Antibody substitutions at the surface of an adhesin E family protein

Our target is a surface-adhesin E family protein from Propionivibrio sp., possibly just one domain of it: MNRSPHLRPALRAALLLFSLHAFCGEVFAAGIGSEWISLGRTENFRAYLDQSSVRRDGILVRVYQLTDFATAQWADERTVVGSIRSLVEYDCSQPQARTLALEAFSEQMGEGRLVASEQKPDAPWEGMVPGGIGENIRKLVCQN

Our starting binder is an antibody Fv: VH: QVQLQESGAEVMKPGASVKISCKATGYTSSNRRMEWMKQRPGGGLEYIGEINLESGRTYYNEKFKGKATFTADTSSNTAYMQLSSLTSEDSAVYYCARWGSGNLYWGQGTTLTVSS VL: DIELTQSPATLSVTPGDSVSLSCRASQSVFNYLHWYQQKSHEPPRLLIKYATQSLSGIPSRFSGSGSGTDFTLSINSVETEDFGMYFCGQDFDELITFGGGTKLEIK

Predicted starting complex, target first:
């Protein structure tokens, strides 16, 4: 059988469905089905940890955490943010962390539209505020 | 300062339903979360849950799921709690509470008496 | 559920005494522990937030200490208006819980 230089219609449809499913699956996996553990609250927001997202690499630990605002935050007249999901890397040997990614969602608890995102794979390490939410999370994820 | 005004005392028969309101006034904080607590005579405080007055999002203590239902009227800055299928175990003082300007403000309490 | 155990259940004191009230959590709540005062026929009043932070309008004789699982409310030189119930409460967890209370009463 001679092979067509173009993919057969059924195979192209399957590849499109695969690409769409992979893209949608990544988005939904990142924002939906997460197990959020409450990490306290302030008047302005609640903090959560996605326990299922914890990944260890030696003394470094990555975890998704969520800031859930008590009221909608407006970036401009048309852009509302209800929550922010952050990928944070913690150093278990020193009180420092860095934010590798930020995702802003239009609704609370990482729901609604993804309205902004930023990736910072080379983010510098930052010291932690004693008694702050970051240090509390570090203690939690760095213990067994 | 924030003031939380609850609806008045209620005397109800078993099996009835009641709706308690909590209106926030004098509010300058952006916090939209309203918390609800129960206090039985001579007893401690029990958290029922909360509602975000802006989003309508709720959280319920599992113990009160099916007993309590939260709603809100954002335009009047008023939260509501409905208690259904009342029993004598529901006789208590019910408080709303809300963080604002670095404090936790409490309503005056609504006394509910369920008697046959 | 995070359980908060308060002790003692009752403190009988004379005005002018200094006292300490204990609150123990079944797991770490970090500093998300608040102290409340409740007088007869009144709603609770926040005394200390986040374990140690003072509030405007609360007398300086009230102070909080501790973190994690062990917390203390201290009252230096108790005054007659201080008698009543004292509760601790945690909001670290999504399910807020309270201790059973300590009654501060005149000896």
């Amino acid at each position: 059988m001679n092979r067509s230089p173009h993919l057969r219609p059924a195979l192209r449809a399957a590849l499109l469905l695969f690409s769409l499913h992979a893209f949608c699956g990544e988005v939904f996996a990142a924002g939906i089905g997460s197990e959020w553990i409450s990490l306290g609250r302030t008047e302005n927001f609640r903090a959560y940890l996605d326990q299922s997202s914890v990944r260890r690499d030696g003394i470094l630990v990555r975890v998704y955490q969520l800031t859930d605002f008590a009221t909608a935050q407006w970036a401009d007249e048309r852009t509302v943010v209800g929550s922010i999901r952050s990928l944070v890397e913690y150093d278990c040997s020193q009180p420092q962390a860095r934010t590798l990614a930020l995702e802003a969602f239009s609704e609370q608890m990482g729901e609604g539209r993804l309205v902004a995102s930023e990736q910072k794979p080379d983010a510098p390490w930052e010291g932690m505020v004693p008694g702050g939410i970051g240090e509390n999370i570090r203690k939690l994820v760095c213990q067994n | 300062q924030v003031q939380l005004q609850e609806s008045g005392a209620e005397v109800m028969k078993p099996g009835a339903s009641v709706k308690i309101s909590c209106k926030a006034t004098g509010y300058t904080s952006s916090n939209r979360r309203m918390e609800w607590m129960k206090q039985r005579p001579g007893g401690g405080l029990e958290y029922i849950g909360e509602i975000n007055l802006e989003s309508g999002r709720t959280y319920y203590n599992e113990k009160f799921k099916g007993k309590a239902t939260f709603t809100a009227d954002t335009s009047s800055n008023t939260a509501y709690m409905q208690l259904s299928s009342l029993t004598s175990e529901d006789s208590a003082v019910y408080y709303c509470a809300r963080w604002g300007s670095g404090n936790l403000y409490w309503g005056q309490g609504t006394t509910l008496t369920v008697s046959s | 559920d995070i359980e908060l155990t308060q002790s003692p259940a009752t403190l009988s004191v004379t005005p002018g005494d200094s006292v300490s009230l204990s609150c123990r959590a079944s797991q770490s709540v970090f500093n998300y522990l608040h102290w409340y005062q409740q007088k007869s026929h009144e709603p609770p009043r926040l005394l200390i937030k986040y374990a140690t932070q003072s509030l405007s309008g609360i007398p300086s004789r009230f102070s909080g200490s501790g973190s994690g699982t062990d917390f203390t409310l201290s009252i230096n030189s108790v005054e007659t208006e201080d008698f009543g119930m004292y509760f601790c409460g945690q909001d670290f967890d999504e399910l807020i819980t309270f201790g059973g209370g300590t009654k501060l009463e005149i000896k």

The site centers on a target strand, Ser38 to Thr42, that turns into a loop at Glu43, with Arg46 and Tyr48 nearby. Around it lie the Ala70 to Ala72 loop, a loop carrying Gln108, and a helix bearing Leu140. Numbering is sequential along each chain. Every structure and binding effect here is a computed estimate, not a measurement. We compare each mutant with the parent sequence, meaning the best design so far.

1. We begin with heavy glycine 102 to serine, light tyrosine 50 to valine and light isoleucine 96 to valine. Predicted binding is sharply reduced, and the antibody cannot be placed reliably. In the parent, heavy Gly102 bonds through its backbone to target Glu43, light Tyr50 hydrogen-bonds to the backbone of target Arg41, and light Ile96 rests against that arginine. Valine lacks tyrosine's reach and hydroxyl, but any of these substitutions could be responsible.

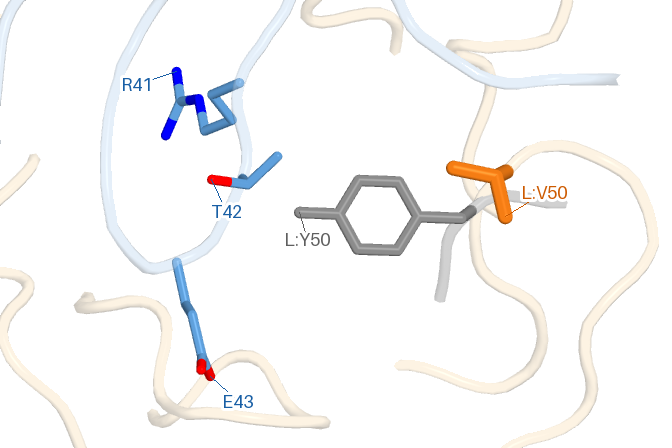
Light tyrosine 50 to valine beside target Arg41, Thr42 and Glu43, with the old side chain gray, the new one orange and the target blue. In every panel, a dashed line is a polar contact in that particular model; some don't hold up in repeat predictions, and the text doesn't count them.

2. Changing heavy arginine 32 to glutamine improves predicted binding. In CDR-H1, the arginine only grazes target Ala70 and Thr71, whereas glutamine settles against Thr71. A shorter, neutral side chain probably suits this uncharged stretch better. This mutant becomes the parent sequence.

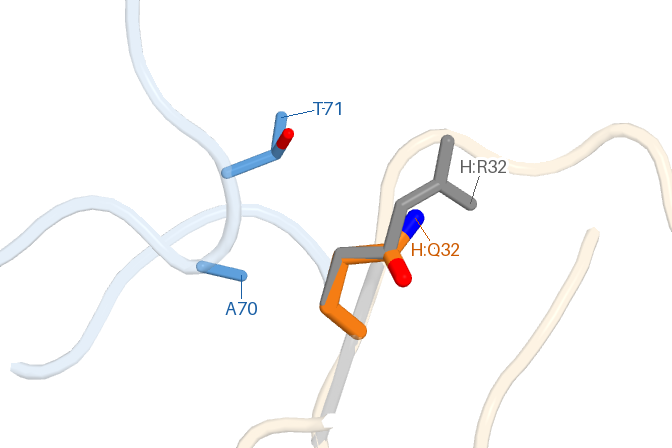
Heavy arginine 32 to glutamine, with target Ala70 and Thr71.

3. Next come heavy serine 30 to glutamate, asparagine 31 to aspartate and arginine 57 to glutamate. Predicted affinity falls steeply, leaving no trustworthy pose. In the parent, heavy Ser30 skims target Asn44, Ala70 and Thr71, heavy Asn31 lies against target Glu43, and heavy Arg57 against target Gln108 and Met109. New acids near Glu43 may be repelled, though we cannot separate that from losing the arginine.

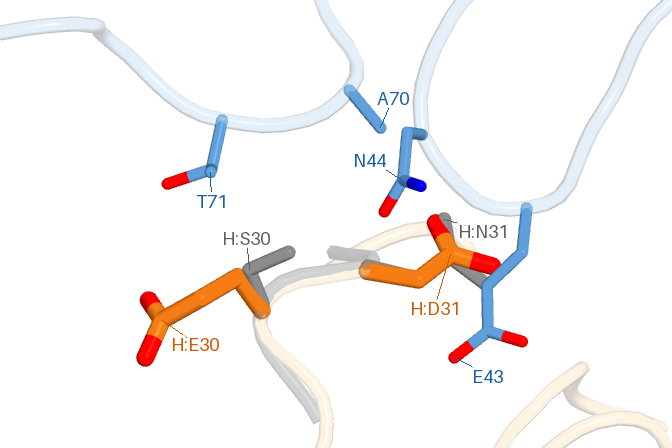
Heavy serine 30 to glutamate and asparagine 31 to aspartate, overlaid on the parent pose near target Glu43, Asn44, Ala70 and Thr71.

4. Heavy threonine 58 to isoleucine is predicted to destabilize the complex greatly. Neither side chain, in CDR-H2, holds a contact with the target. Yet the pose shifts, and heavy Arg33 and light Glu94 both stop packing against target Arg46. Local contacts do not explain why.

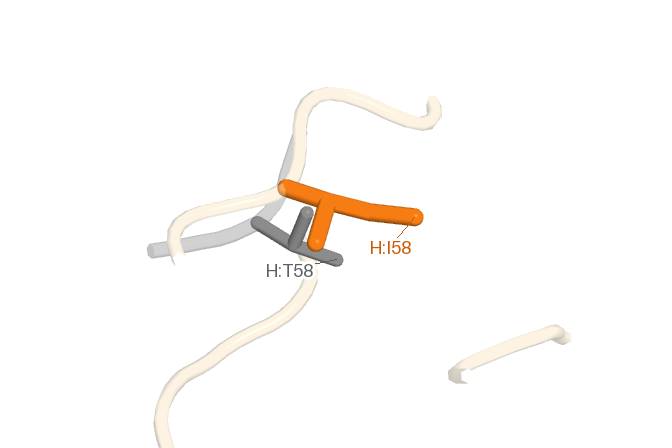
Heavy threonine 58 to isoleucine, with no target residue close enough to draw.

5. With light glutamine 53 to glutamate, predicted binding is unchanged. This CDR-L2 position makes no lasting target contact in either form, so the added charge presumably goes unfelt. We keep the parent.

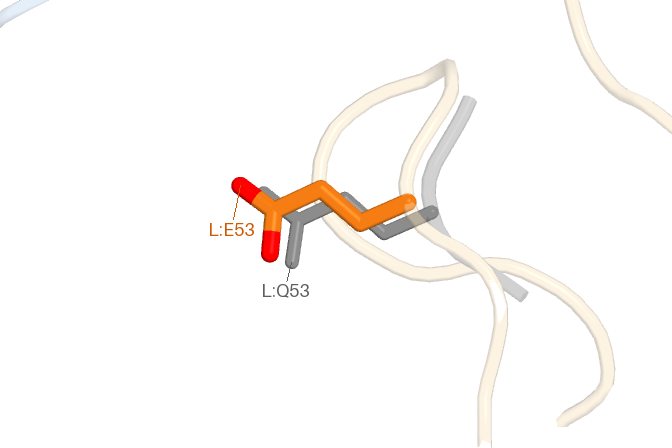
Light glutamine 53 to glutamate, with no target residue nearby.

6. Light tyrosine 32 to glutamine leaves predicted affinity about level. The CDR-L1 ring lies against target Gly40 and Arg41; glutamine keeps the Gly40 contact and hydrogen-bonds to the Arg41 backbone. Elsewhere, heavy Glu54 gains packing on target Ala72, while light Glu94 loses its backbone bond to Arg41. The exchange looks even, and the parent stays.

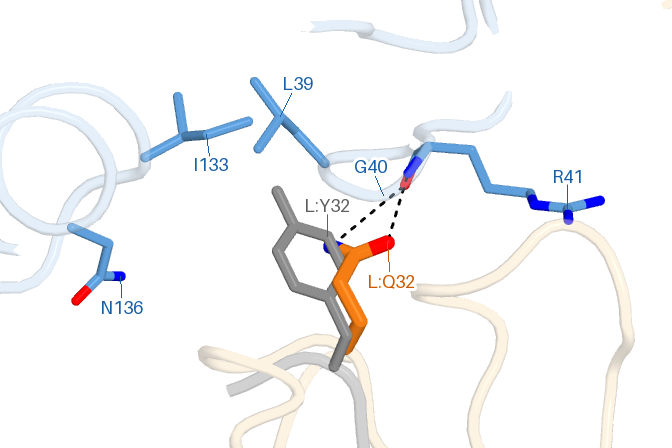
Light tyrosine 32 to glutamine, with target Leu39, Gly40, Arg41, Ile133 and Asn136.

7. Now we combine heavy arginine 33 to valine, heavy glycine 100 to alanine and light tyrosine 32 to glutamine. This mutant is a better predicted binder. Valine keeps the arginine's contact with target Ala70 but gives up target Arg46 and the bond to the Thr42 backbone. Heavy Ala100, like the glycine, only brushes target Glu43, and light Gln32 again bonds to the target Arg41 backbone. Heavy Glu35 and light Asp91 gain salt bridges to Arg41, while heavy Glu50 loses its bridge to Arg46. Removing a positive charge beside the target's arginines plausibly helps. Still, the light substitution was neutral alone and the heavy ones are untested singly, so the credit is shared. All three enter the parent sequence.

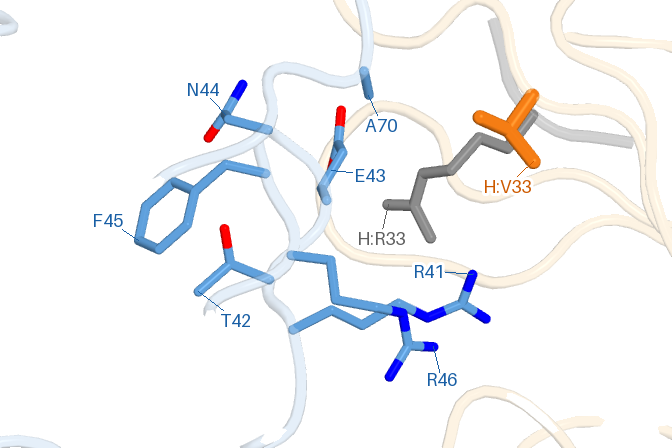
Heavy arginine 33 to valine, with target Arg41 through Arg46 and Ala70.

8. Light leucine 55 to valine makes no real difference to predicted binding. Neither residue engages the target. Nearby light Tyr50 loses its bond to the target Arg41 backbone, apparently at little cost. The parent stands.

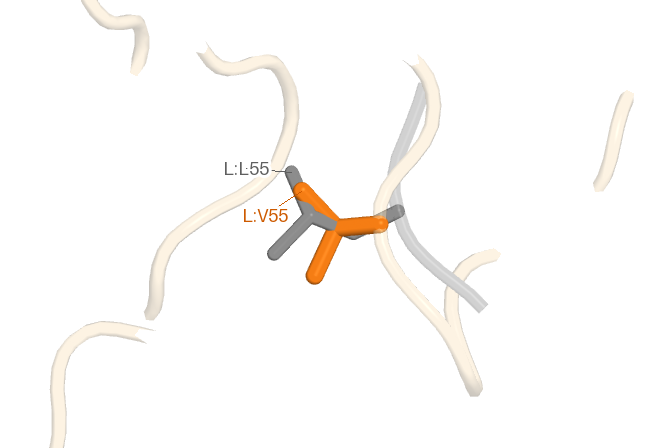
Light leucine 55 to valine, with no target residue in range.

9. Heavy asparagine 31 to serine, heavy serine 55 to aspartate and light phenylalanine 30 to glycine give a much poorer predicted binder, with no dependable placement. In the parent, heavy Asn31 touches target Ala70, heavy Ser55 hydrogen-bonds to target Gln108, and light Phe30 covers target Leu39, Asn136, Ile137 and Leu140. Glycine cannot cover that largely hydrophobic patch, a likely cause that this mutant does not isolate.

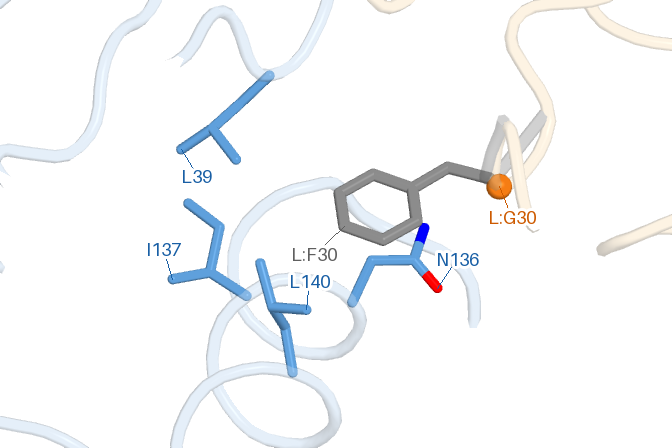
Light phenylalanine 30 to glycine, overlaid on the parent pose beside target Leu39, Asn136, Ile137 and Leu140.

10. We return to heavy threonine 58 to isoleucine, and predicted binding is essentially unchanged. Again neither residue contacts the target. The earlier penalty therefore seems to depend on the surrounding sequence or on uncertainty in the prediction. We retain threonine.

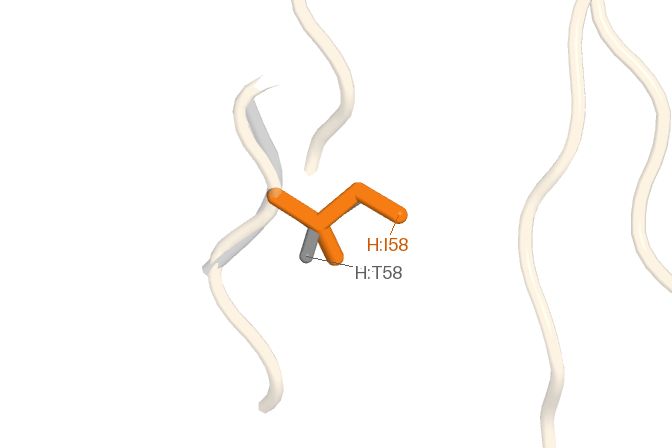
Heavy threonine 58 to isoleucine, with no target residue close by.

11. On changing heavy serine 30 to tyrosine, predicted affinity decreases. The serine hydrogen-bonds to target Glu43; tyrosine instead bonds through its backbone to target Thr71. Heavy Asn31 gains a bond to the Glu43 backbone and heavy Arg57 a salt bridge to target Glu111, but light Phe30 slips off target Leu39. A small hydroxyl side chain seems to fit better here.

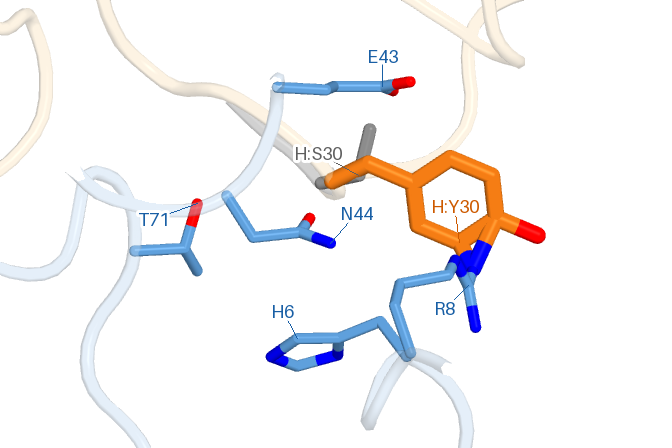
Heavy serine 30 to tyrosine, with target His6, Arg8, Glu43, Asn44 and Thr71.

12. Heavy serine 29 to asparagine has little effect on predicted binding. The serine's backbone bonds to target Thr71, which asparagine scarcely reaches. That bond appears dispensable, but we keep the parent.

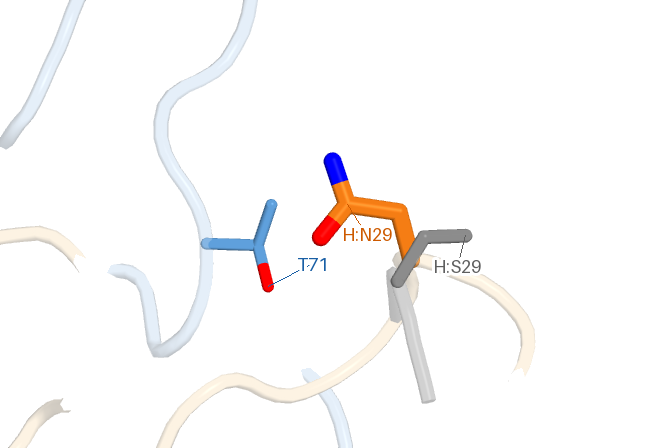
Heavy serine 29 to asparagine, with target Thr71.

13. For heavy threonine 28 to serine, light serine 54 to leucine and light leucine 55 to valine, predicted affinity holds steady. None of these positions grips the target before or after. Light Tyr50 again loses its bond to target Arg41, and nothing is carried forward.

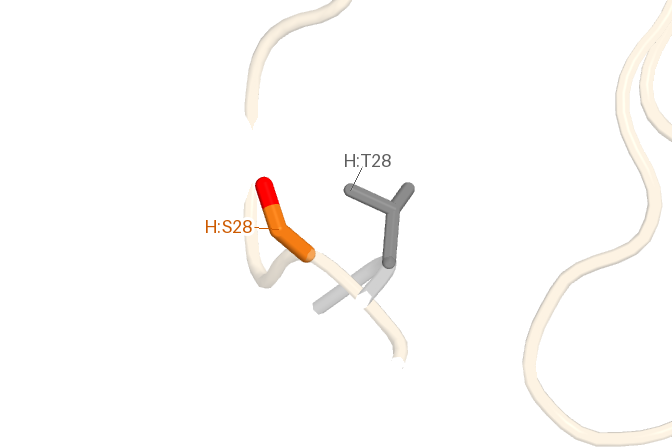
Heavy threonine 28 to serine, with no target residue near enough to show.

14. Heavy glutamate 35 to valine is predicted to destabilize the complex severely. The glutamate forms a salt bridge with target Arg41; valine makes no stable contact. Light Asp91 also loses its bridge to Arg41 and its backbone bond to target Arg46, and a restored bridge from heavy Glu50 to Arg46 does not compensate. This single substitution suggests that pairing the charge of Arg41 supports the surrounding network.

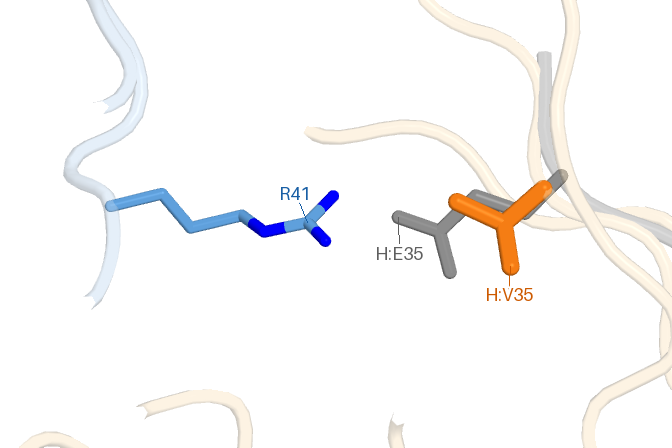
Heavy glutamate 35 to valine, with target Arg41.

15. Heavy threonine 28 to serine, heavy glycine 56 to arginine and light leucine 55 to valine leave predicted binding where it was. Old and new residues alike lack lasting target contacts, which probably explains why even a bulky arginine is tolerated. The parent remains.

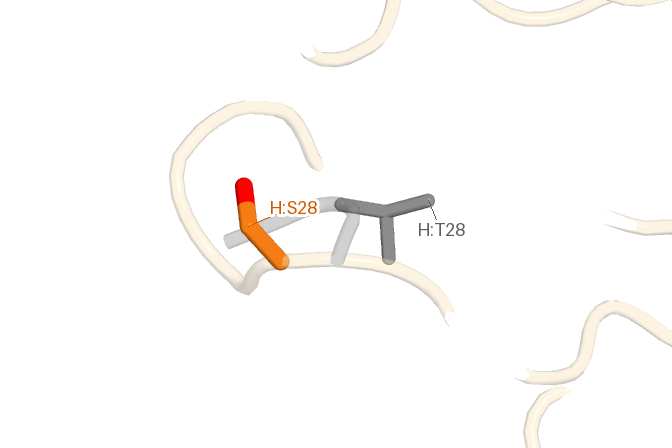
Heavy threonine 28 to serine, drawn without target residues because none is close.

16. With heavy arginine 57 to asparagine, light aspartate 91 to serine and light phenylalanine 92 to tyrosine, predicted binding is greatly reduced and the pose becomes uncertain. In the parent, heavy Arg57 leans on target Gln108 and Met109. In CDR-L3, light Asp91 pairs with target Arg41, while light Phe92 packs against target Leu39 and bonds through its backbone to target Ser38, Gly40 and Arg46. Losing an acid at Arg41 would echo the previous glutamate result, though the other substitutions may contribute.

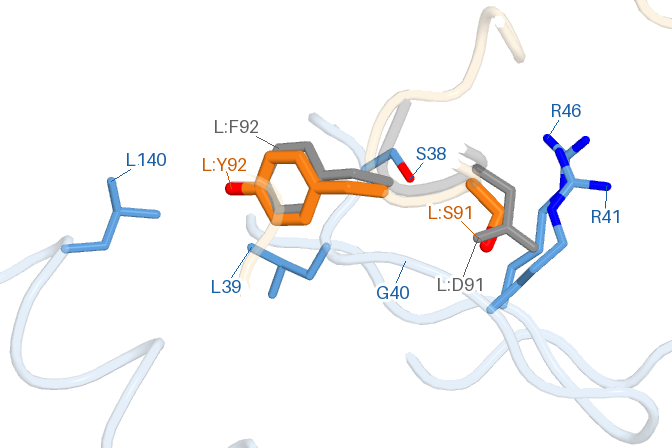
Light phenylalanine 92 to tyrosine and aspartate 91 to serine, with target Ser38 through Arg41, Arg46 and Leu140.

17. Heavy glycine 56 to arginine, heavy serine 101 to aspartate and light glutamate 94 to proline make a far poorer predicted binder. Heavy Arg56 stays clear of the target. Heavy Asp101 preserves the serine's backbone bond to target Glu43 but puts a negative charge beside it. Light Pro94 packs on target Ser38 and Arg46, abandoning the glutamate's hydrogen bond and packing with target Tyr48. Since Arg56 was tolerated earlier, repulsion, the lost Tyr48 contact, or both are the likelier causes.

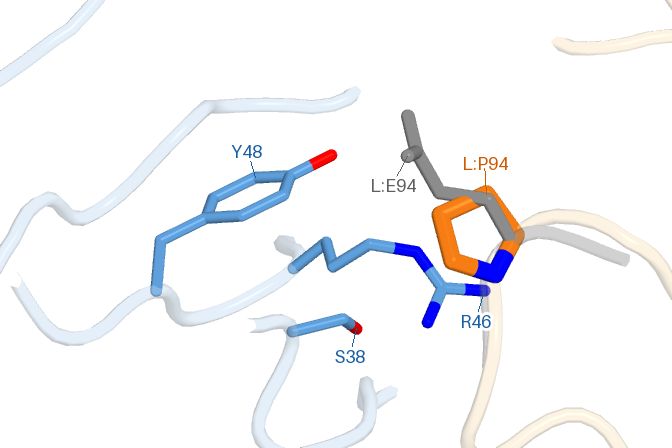
Light glutamate 94 to proline, with target Ser38, Arg46 and Tyr48.

The best design is mutant 7, a much better predicted binder than the start, with a confidently modelled interface. It carries heavy Gln32, Val33 and Ala100, and light Gln32: VH: QVQLQESGAEVMKPGASVKISCKATGYTSSNQVMEWMKQRPGGGLEYIGEINLESGRTYYNEKFKGKATFTADTSSNTAYMQLSSLTSEDSAVYYCARWASGNLYWGQGTTLTVSS VL: DIELTQSPATLSVTPGDSVSLSCRASQSVFNQLHWYQQKSHEPPRLLIKYATQSLSGIPSRFSGSGSGTDFTLSINSVETEDFGMYFCGQDFDELITFGGGTKLEIK

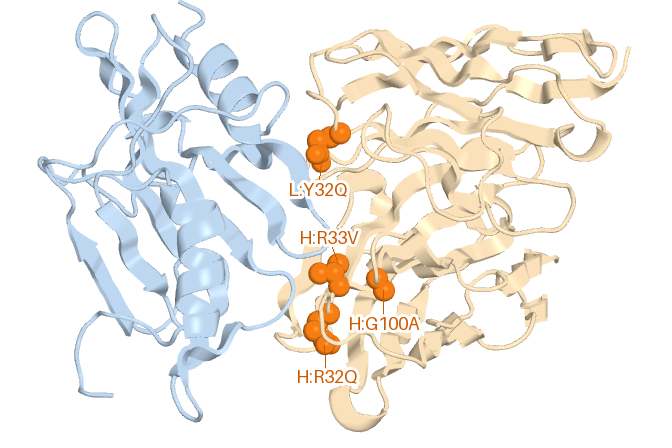
The final complex, with the target pale blue, the binder pale orange and side chains that differ from the start as orange spheres.

So what does this target want? The predictions favor acidic partners for target Arg41, most clearly heavy Glu35 and probably light Asp91. They favor neutral residues near target Ala70 and Thr71, such as heavy Gln32 and Val33, and a small hydrogen-bonding residue, heavy Ser30, at target Glu43. On the less direct evidence of combined mutants, they favor keeping light Phe30 on the hydrophobic patch, light Phe92 along the strand, light Glu94 at target Tyr48, and heavy Ser55 and Arg57 at target Gln108. They disfavor stripping the acids from Arg41, adding bulk at heavy position 30 and, probably, placing negative charge beside Glu43.